Biochemist: The target is a TetR/AcrR family transcriptional regulator from Streptosporangiaceae.

Target sequence: MEQLVEVAVRLVLEDMLPDELPMLAAEALARGVDSPALRELAGLFSHEVRESRDLFHQAMEELGSPVPDVEEARPRMMAVVARRALRGEMSLPSAAHGVYWQSCYISTSRPSRTEIMMAFLSLQTAWEDHPEKRAQIEEHIRAAMRRLLEELEGPARTP

Starting binder: SFFDLFKDYLPDLADRFKDVFKRFKEYAKKHGLDPSSVLREHRQLIARAQLEDEARERFLKAMDEAEEILKQ

Here is the predicted structure of the unmutated complex.
């Protein structure tokens, strides 16, 4: 289920192609995630891209996790990238690059938007320029990723 | 704070900012972002930050050079 939520975010942001959806649906069914539209999607050929997209949206509705709009998807994508980087599933400089570019598109009213942009731009640039310090810079990228998740997922509201 | 996590890297970014901004300008044009607005946001952050005066001046100068790229 978490994997499909990430797929939904990537699809909305055009970070993946819909021709992958039938295979991803079949993999989700094998894991026990099931819906009528998901079963239909798994049976499509990869070139049936319009129907795949429509069935994926329907499947996500059936599973109780509607596909987000673009504005909602961008901070979710930043959180996905941060978590993958912290789990060692992405290189830290690639994750910093990805977070920087998504942060350019988020609402200008979001707190810390500009600090987020500057943090990941400066850390990625430093990583590129200082191969002898990469381990240290990577620890600073990890710290920035943890701080980012706090900003995106919020502290408790004050009374 | 976010700022404390990256402030020590700002001199490196200042030295690279013109080249970084050239790539950003091309990306922004392709994807509907306003590079002048983004540059203004970065300038405002640097102007308000608790930086040594020399570091702030270097970065603001780099941003002036980046702003000249927008005229091309």
């Amino acid at each position: 289920m978490e994997q499909l939520v990430e797929v939904a975010v990537r699809l909305v942001l055009e970070d993946m192609l819909p021709d992958e959806l039938p295979m991803l649906a079949a993999e989700a069914l094998a894991r026990g995630v099931d819906s009528p539209a998901l079963r239909e999607l798994a049976g499509l050929f990869s070139h049936e891209v319009r129907e795949s997209r429509d069935l994926f949206h329907q499947a996500m509705e059936e599973l109780g996790s509607p596909v987000p709009d673009v504005e909602e998807a961008r901070p979710r994508m930043m959180a996905v990238v941060a978590r993958r980087a912290l789990r060692g599933e992405m290189s830290l400089p690639s994750a910093a690059h990805g977070v920087y570019w998504q942060s350019c598109y988020i609402s200008t009213s979001r707190p810390s938007r500009t600090e987020i942009m500057m943090a990941f731009l400066s850390l990625q640039t430093a990583w590129e320029d200082h191969p002898e310090k990469r381990a240290q810079i990577e620890e600073h990228i990890r710290a920035a990723m943890r701080r980012l998740l706090e900003e995106l997922e919020g502290p408790a509201r004050t009374p | 704070s976010f700022f404390d996590l990256f402030k020590d890297y700002l001199p490196d970014l200042a030295d690279r900012f013109k080249d970084v901004f050239k790539r950003f300008k091309e990306y922004a044009k392709k994807h509907g972002l306003d590079p002048s607005s983004v540059l203004r946001e970065h300038r405002q952050l640097i102007a308000r930050a608790q930086l040594e005066d020399e570091a702030r001046e270097r970065f603001l100068k780099a941003m002036d050079e980046a702003e000249e790229i927008l005229k091309q």

Structural biologist: Every structure and binding effect here is inferred by computation rather than observed.

Biochemist: Does swapping the binder's Tyr9 to Lys and Phe24 to Leu weaken binding?

Structural biologist: Yes, it is predicted to be far weaker, with no reliable pose. In helix 1, Tyr9 lies against the target's Ser122, Leu123, Ala126 and Ile137 and hydrogen-bonds to its His140, while Phe24 meets its Trp101. Losing both rings probably strips away hydrophobic contact.

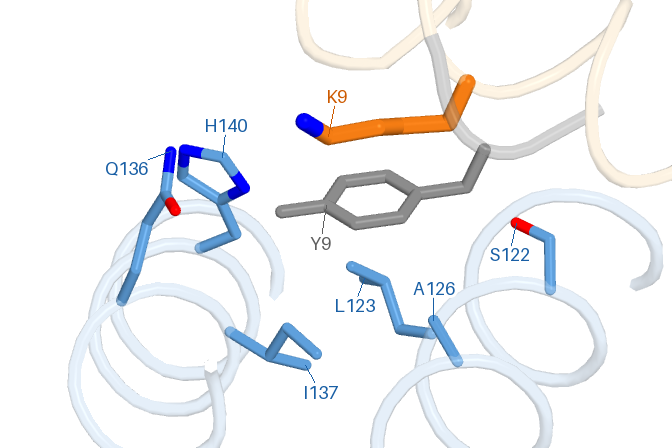
Tyr9 to Lys near target Leu123, Ile137 and His140, with the old side chain gray, the new one orange and target residues blue. Only one of the repeated predictions is pictured each time, with dashes for its possible hydrogen bonds; only those that persist from model to model count as bonds in the text.

Biochemist: With Tyr9 to Trp and Val20 to Ser, should the binder keep, gain or lose binding?

Structural biologist: It is likely to lose a great deal, and no convincing complex emerges. Tryptophan may be too bulky at position 9, or serine too polar to replace Val20 against target Leu121.

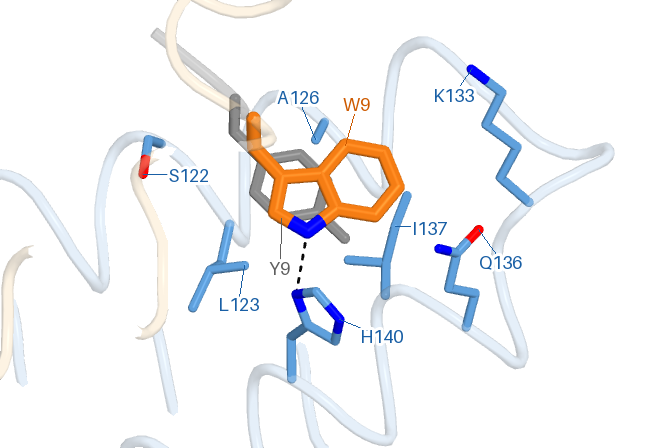
Tyr9 to Trp beside target Leu123, Ala126, Ile137 and His140.

Biochemist: Are Asp12 to Thr and Phe59 to Tyr likely to make it stickier?

Structural biologist: No, likely less sticky. Asp12 hydrogen-bonds to His130 in a target loop, which threonine only grazes. In helix 3, Tyr59 meets target Met118 just as phenylalanine does, so the lost bond is a plausible cause.

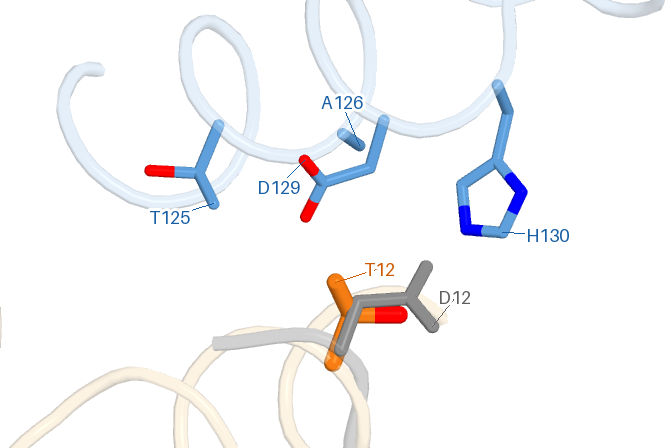
Asp12 to Thr near target Thr125, Asp129 and His130.

Biochemist: Do His31 to Trp and Glu41 to Trp make a weaker binder?

Structural biologist: Yes, much weaker in the prediction, with no dependable placement. His31 rests on target Tyr105, while Glu41, in helix 2, forms a salt bridge with target Arg113 and a hydrogen bond to Thr114. Two large rings may crowd these sites.

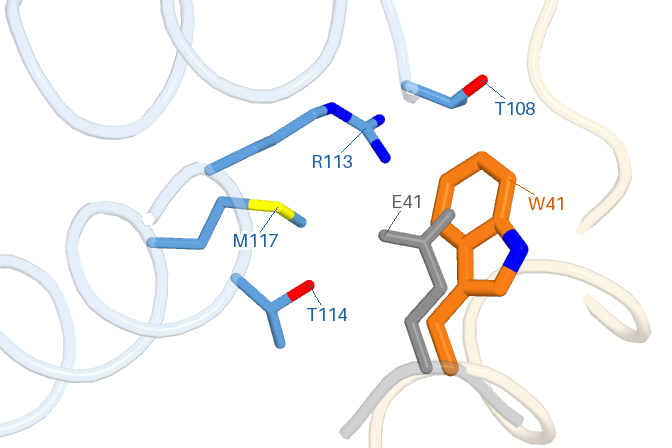
Glu41 to Trp, overlaid on the parent's pose, near target Arg113 and Thr114.

Biochemist: What is expected of Phe6 to Trp with Phe24 to Leu: binding kept, gained or lost?

Structural biologist: Some is likely lost. Trp6 retains the target's Met118 and Ala119 but drops Glu115, and Leu24 moves from its Trp101 to Tyr100. Binder His42 gains a hydrogen bond to that tyrosine but leaves Met118, suggesting that the fit shifts unfavorably.

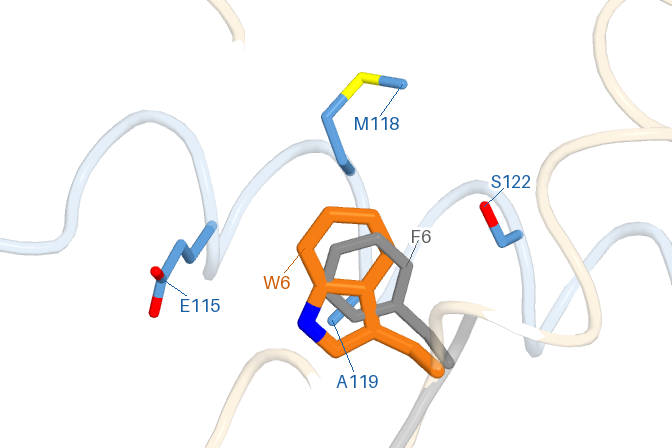
Phe6 to Trp beside target Glu115, Met118 and Ala119.

Biochemist: Would Phe6 to Asp and Glu41 to Asp make it stickier?

Structural biologist: No, likely far less sticky, and the pose is uncertain. Asp6 would replace a hydrophobic ring with a negative charge beside target Glu115, a plausible repulsion. Asp41 keeps its charge but has less reach toward target Arg113.

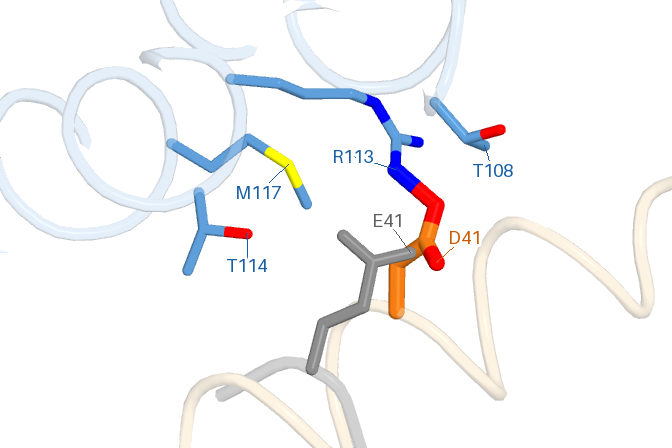
Glu41 to Asp near target Arg113, Thr114 and Met117.

Biochemist: Is the binder weaker with Phe2 to Asn and Tyr9 to Leu?

Structural biologist: Yes, predicted binding drops sharply, leaving no credible pose. Phe2, in the opening loop, touches the target's Glu115, Ile116, Ala119, Arg147, Leu148 and Glu151. Asparagine probably cannot cover that patch, and Leu9 lacks tyrosine's ring and hydroxyl.

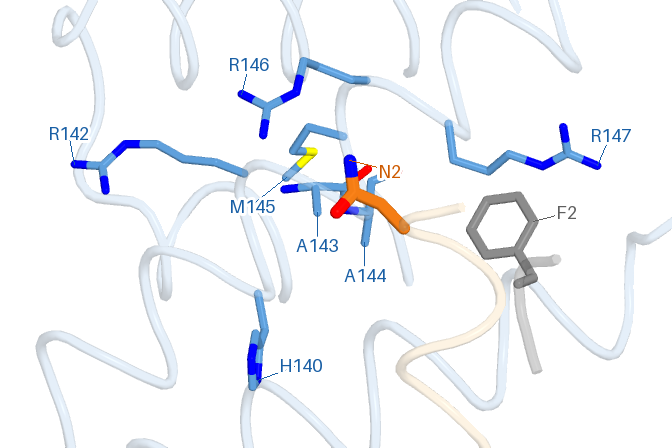
Phe2 to Asn, overlaid on the parent's pose, near target Ala143, Ala144 and Arg147.

Biochemist: Should Phe6 to Trp with Leu13 to Phe keep, gain or lose binding?

Structural biologist: A heavy loss is likely, with no settled complex. Leu13 sits among the target's Met118, Leu121, Ser122 and Thr125. Trp6 still allows a pose when paired with Leu24, so Phe13, or the combined bulk, may overfill this surface.

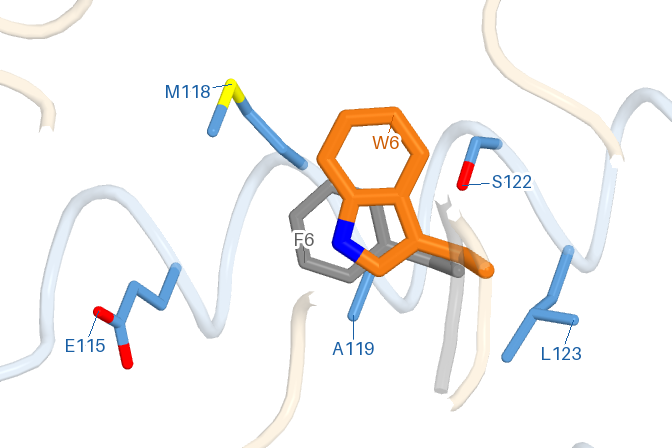
Phe6 to Trp among target Met118, Ala119, Ser122 and Leu123.

Biochemist: Is Leu5 to Ala with Glu41 to Asp likely to be stickier?

Structural biologist: No, likely much less sticky, without a trustworthy pose. Leu5 covers the target's Ala143, Ala144 and Arg147, and alanine would probably leave a gap. Asp41 appears in both this loss and an earlier one, so it may contribute too.

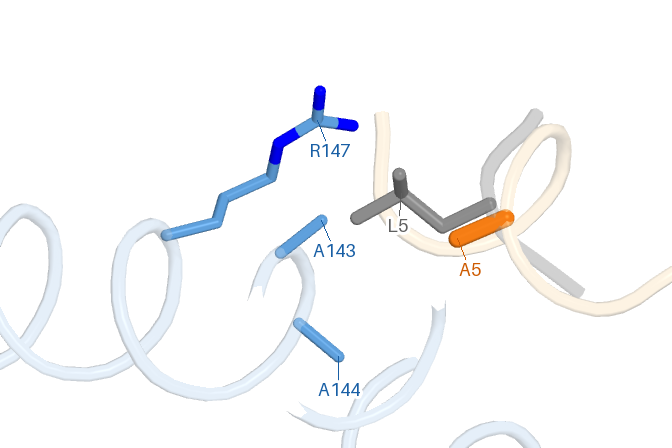
Leu5 to Ala facing target Ala143, Ala144 and Arg147.

Biochemist: Do Glu41 to Ser and His42 to Tyr weaken it?

Structural biologist: No, it is predicted to be stronger, and becomes the parent. Tyr42 keeps histidine's contacts with target Met117 and Met118, reaches Leu121 and hydrogen-bonds to Tyr100. Ser41 only brushes target Arg113 and Thr114, so the old salt bridge seems dispensable in this pairing.

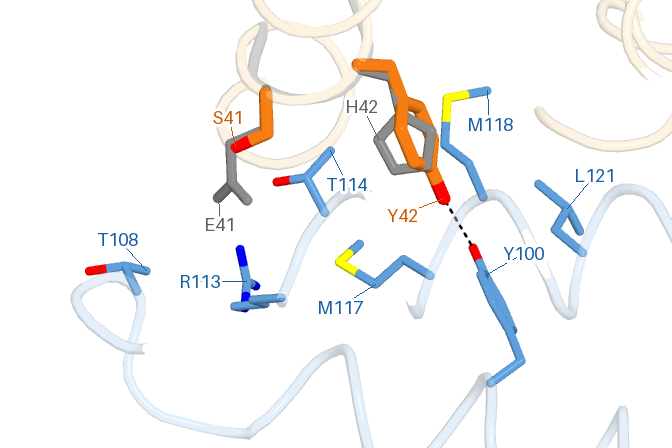
His42 to Tyr and Glu41 to Ser near target Tyr100, Arg113, Met117 and Met118.

Biochemist: If Tyr42 goes back to His and Leu45 goes to Ser, is binding kept, gained or lost?

Structural biologist: Much of it is likely lost. His42 gives up the hydrogen bond to target Tyr100 and contact with Met118 and Leu121. Leu45 spans the target's Thr114, Glu115 and Met118, but serine reaches only Thr114. Both swaps withdraw from Met118, which may explain the drop.

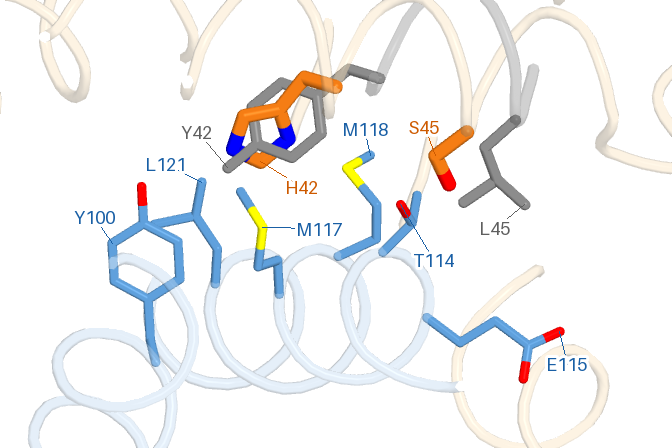
Tyr42 to His and Leu45 to Ser around target Tyr100, Thr114 and Met118.

Biochemist: Are Phe2 to Tyr and Leu45 to Phe likely to make it stickier?

Structural biologist: Yes, likely stickier, and both carry forward. Tyr2 retains much of phenylalanine's patch and adds hydrogen bonds to target Glu151 and, through the backbone, Glu115. Phe45 has the same neighbors as leucine and may cover them more fully. Either swap could supply the gain.

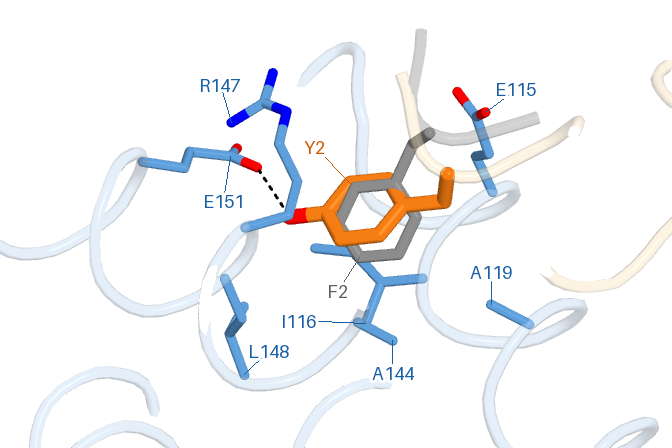
Phe2 to Tyr among target Glu115, Ile116, Leu148 and Glu151.

Biochemist: Would Leu5 to Lys and Ile46 to Tyr give a weaker binder?

Structural biologist: Yes, far weaker as modelled, with no clear docking position. Lysine would bring charge onto the target's nonpolar Ala143 and Ala144, and tyrosine may be too large where Ile46 meets target Met118.

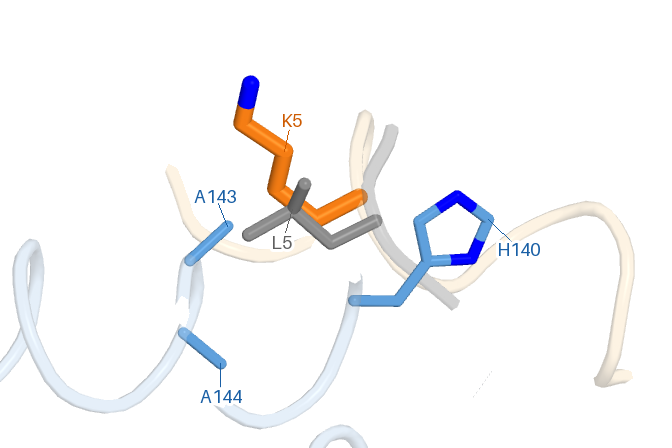
Leu5 to Lys near target His140, Ala143 and Ala144.

Biochemist: Do you expect Ser41 to Arg with Ile46 to Phe to keep, gain or lose binding?

Structural biologist: I expect a large loss. Arg41 leaves serine's contact with target Thr114 and lies against Arg113, where like charges probably repel. Phe46 still touches target Met118, but binder Phe59 no longer does, which hints at crowding.

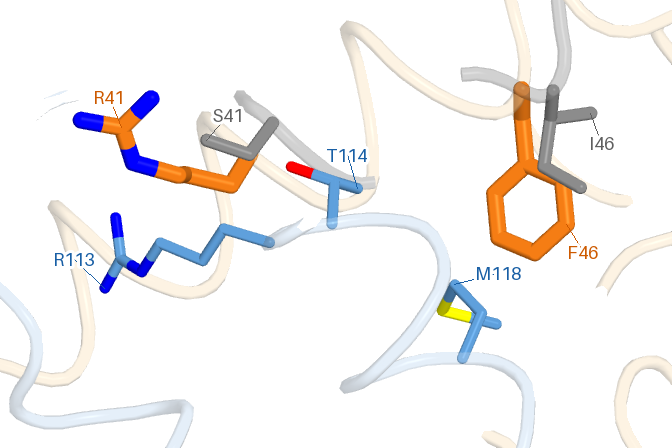
Ser41 to Arg and Ile46 to Phe near target Arg113, Thr114 and Met118.

Biochemist: Is Phe24 to His with Tyr42 to Gln likely to be stickier?

Structural biologist: Yes, likely stickier, making this candidate the parent. His24 keeps phenylalanine's contacts with target Tyr100 and Trp101, adds Cys104, and hydrogen-bonds to Tyr100 and Tyr105. A polar ring seems to suit that aromatic cluster. Gln42 preserves the bond to Tyr100 and contact with target Met117 and Met118, so a ring appears unnecessary there. The gain comes despite binder Tyr9 losing its bond to target His140.

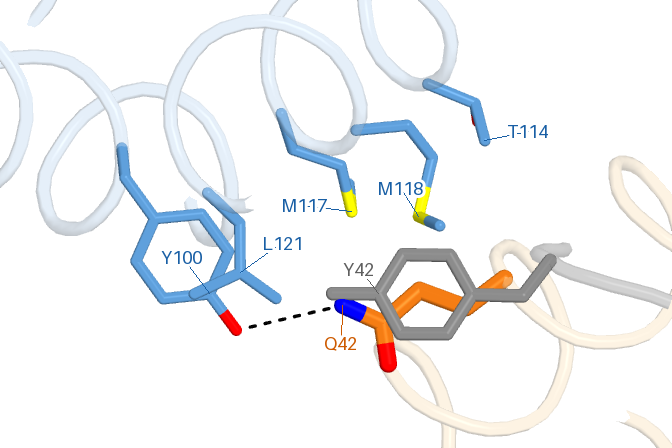
Tyr42 to Gln beside target Tyr100, Met117 and Met118.

Biochemist: Do Phe6 to Val and Phe17 to Trp weaken binding?

Structural biologist: Yes, the predicted loss is large, and no firm pose remains. Phe6 now stretches across the target's Glu115, Met118, Ala119, Ser122 and Leu123, probably too much for valine to cover. Phe17 only skims target Leu121, so Trp17's role is unclear.

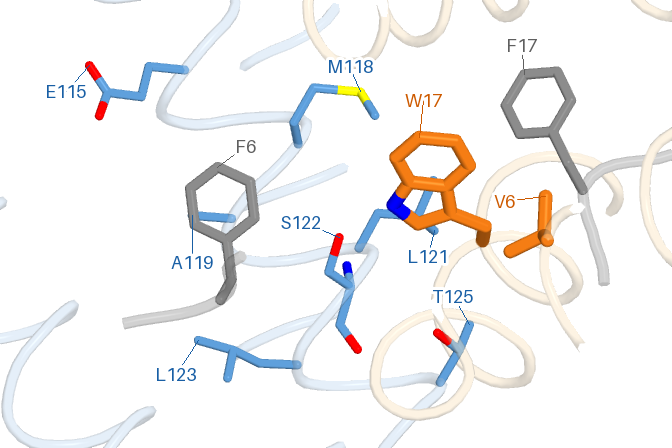
Phe6 to Val and Phe17 to Trp, overlaid on the parent's pose, near target Met118, Leu121 and Leu123.

Biochemist: Which candidate is best overall?

Structural biologist: The one combining Phe2 to Tyr, Phe24 to His, Glu41 to Ser, His42 to Gln and Leu45 to Phe. Its predicted binding is far better than the start's, and its interface is modelled with confidence.

Final binder: SYFDLFKDYLPDLADRFKDVFKRHKEYAKKHGLDPSSVLRSQRQFIARAQLEDEARERFLKAMDEAEEILKQ

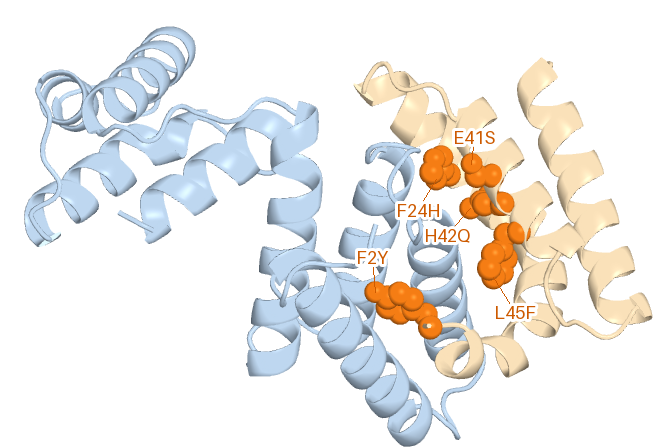
The final complex, with the target pale blue, the binder pale orange and side chains that differ from the start as orange spheres.

Biochemist: What does this target want from a binder?

Structural biologist: The swaps come in pairs, so individual preferences are inferences. The predictions favor a hydrophobic strip of binder Leu5, Phe6, Tyr9, Leu13 and Val20 along the target's helices, with Phe45 and Ile46 joining Phe6 on target Met118.

Around that strip, they favor hydrogen bonding: binder Tyr2 to target Glu151, Asp12 to His130, His24 to Tyr100 and Tyr105, and Gln42 to Tyr100. Binder Arg16 forms salt bridges with target Glu128 and Asp129, and a small polar serine serves at position 41.

They disfavor shrinking the hydrophobic anchors or giving them a charge, adding bulk at binder positions 6, 9, 13 or 46, and placing like charges beside target Arg113 or Glu115.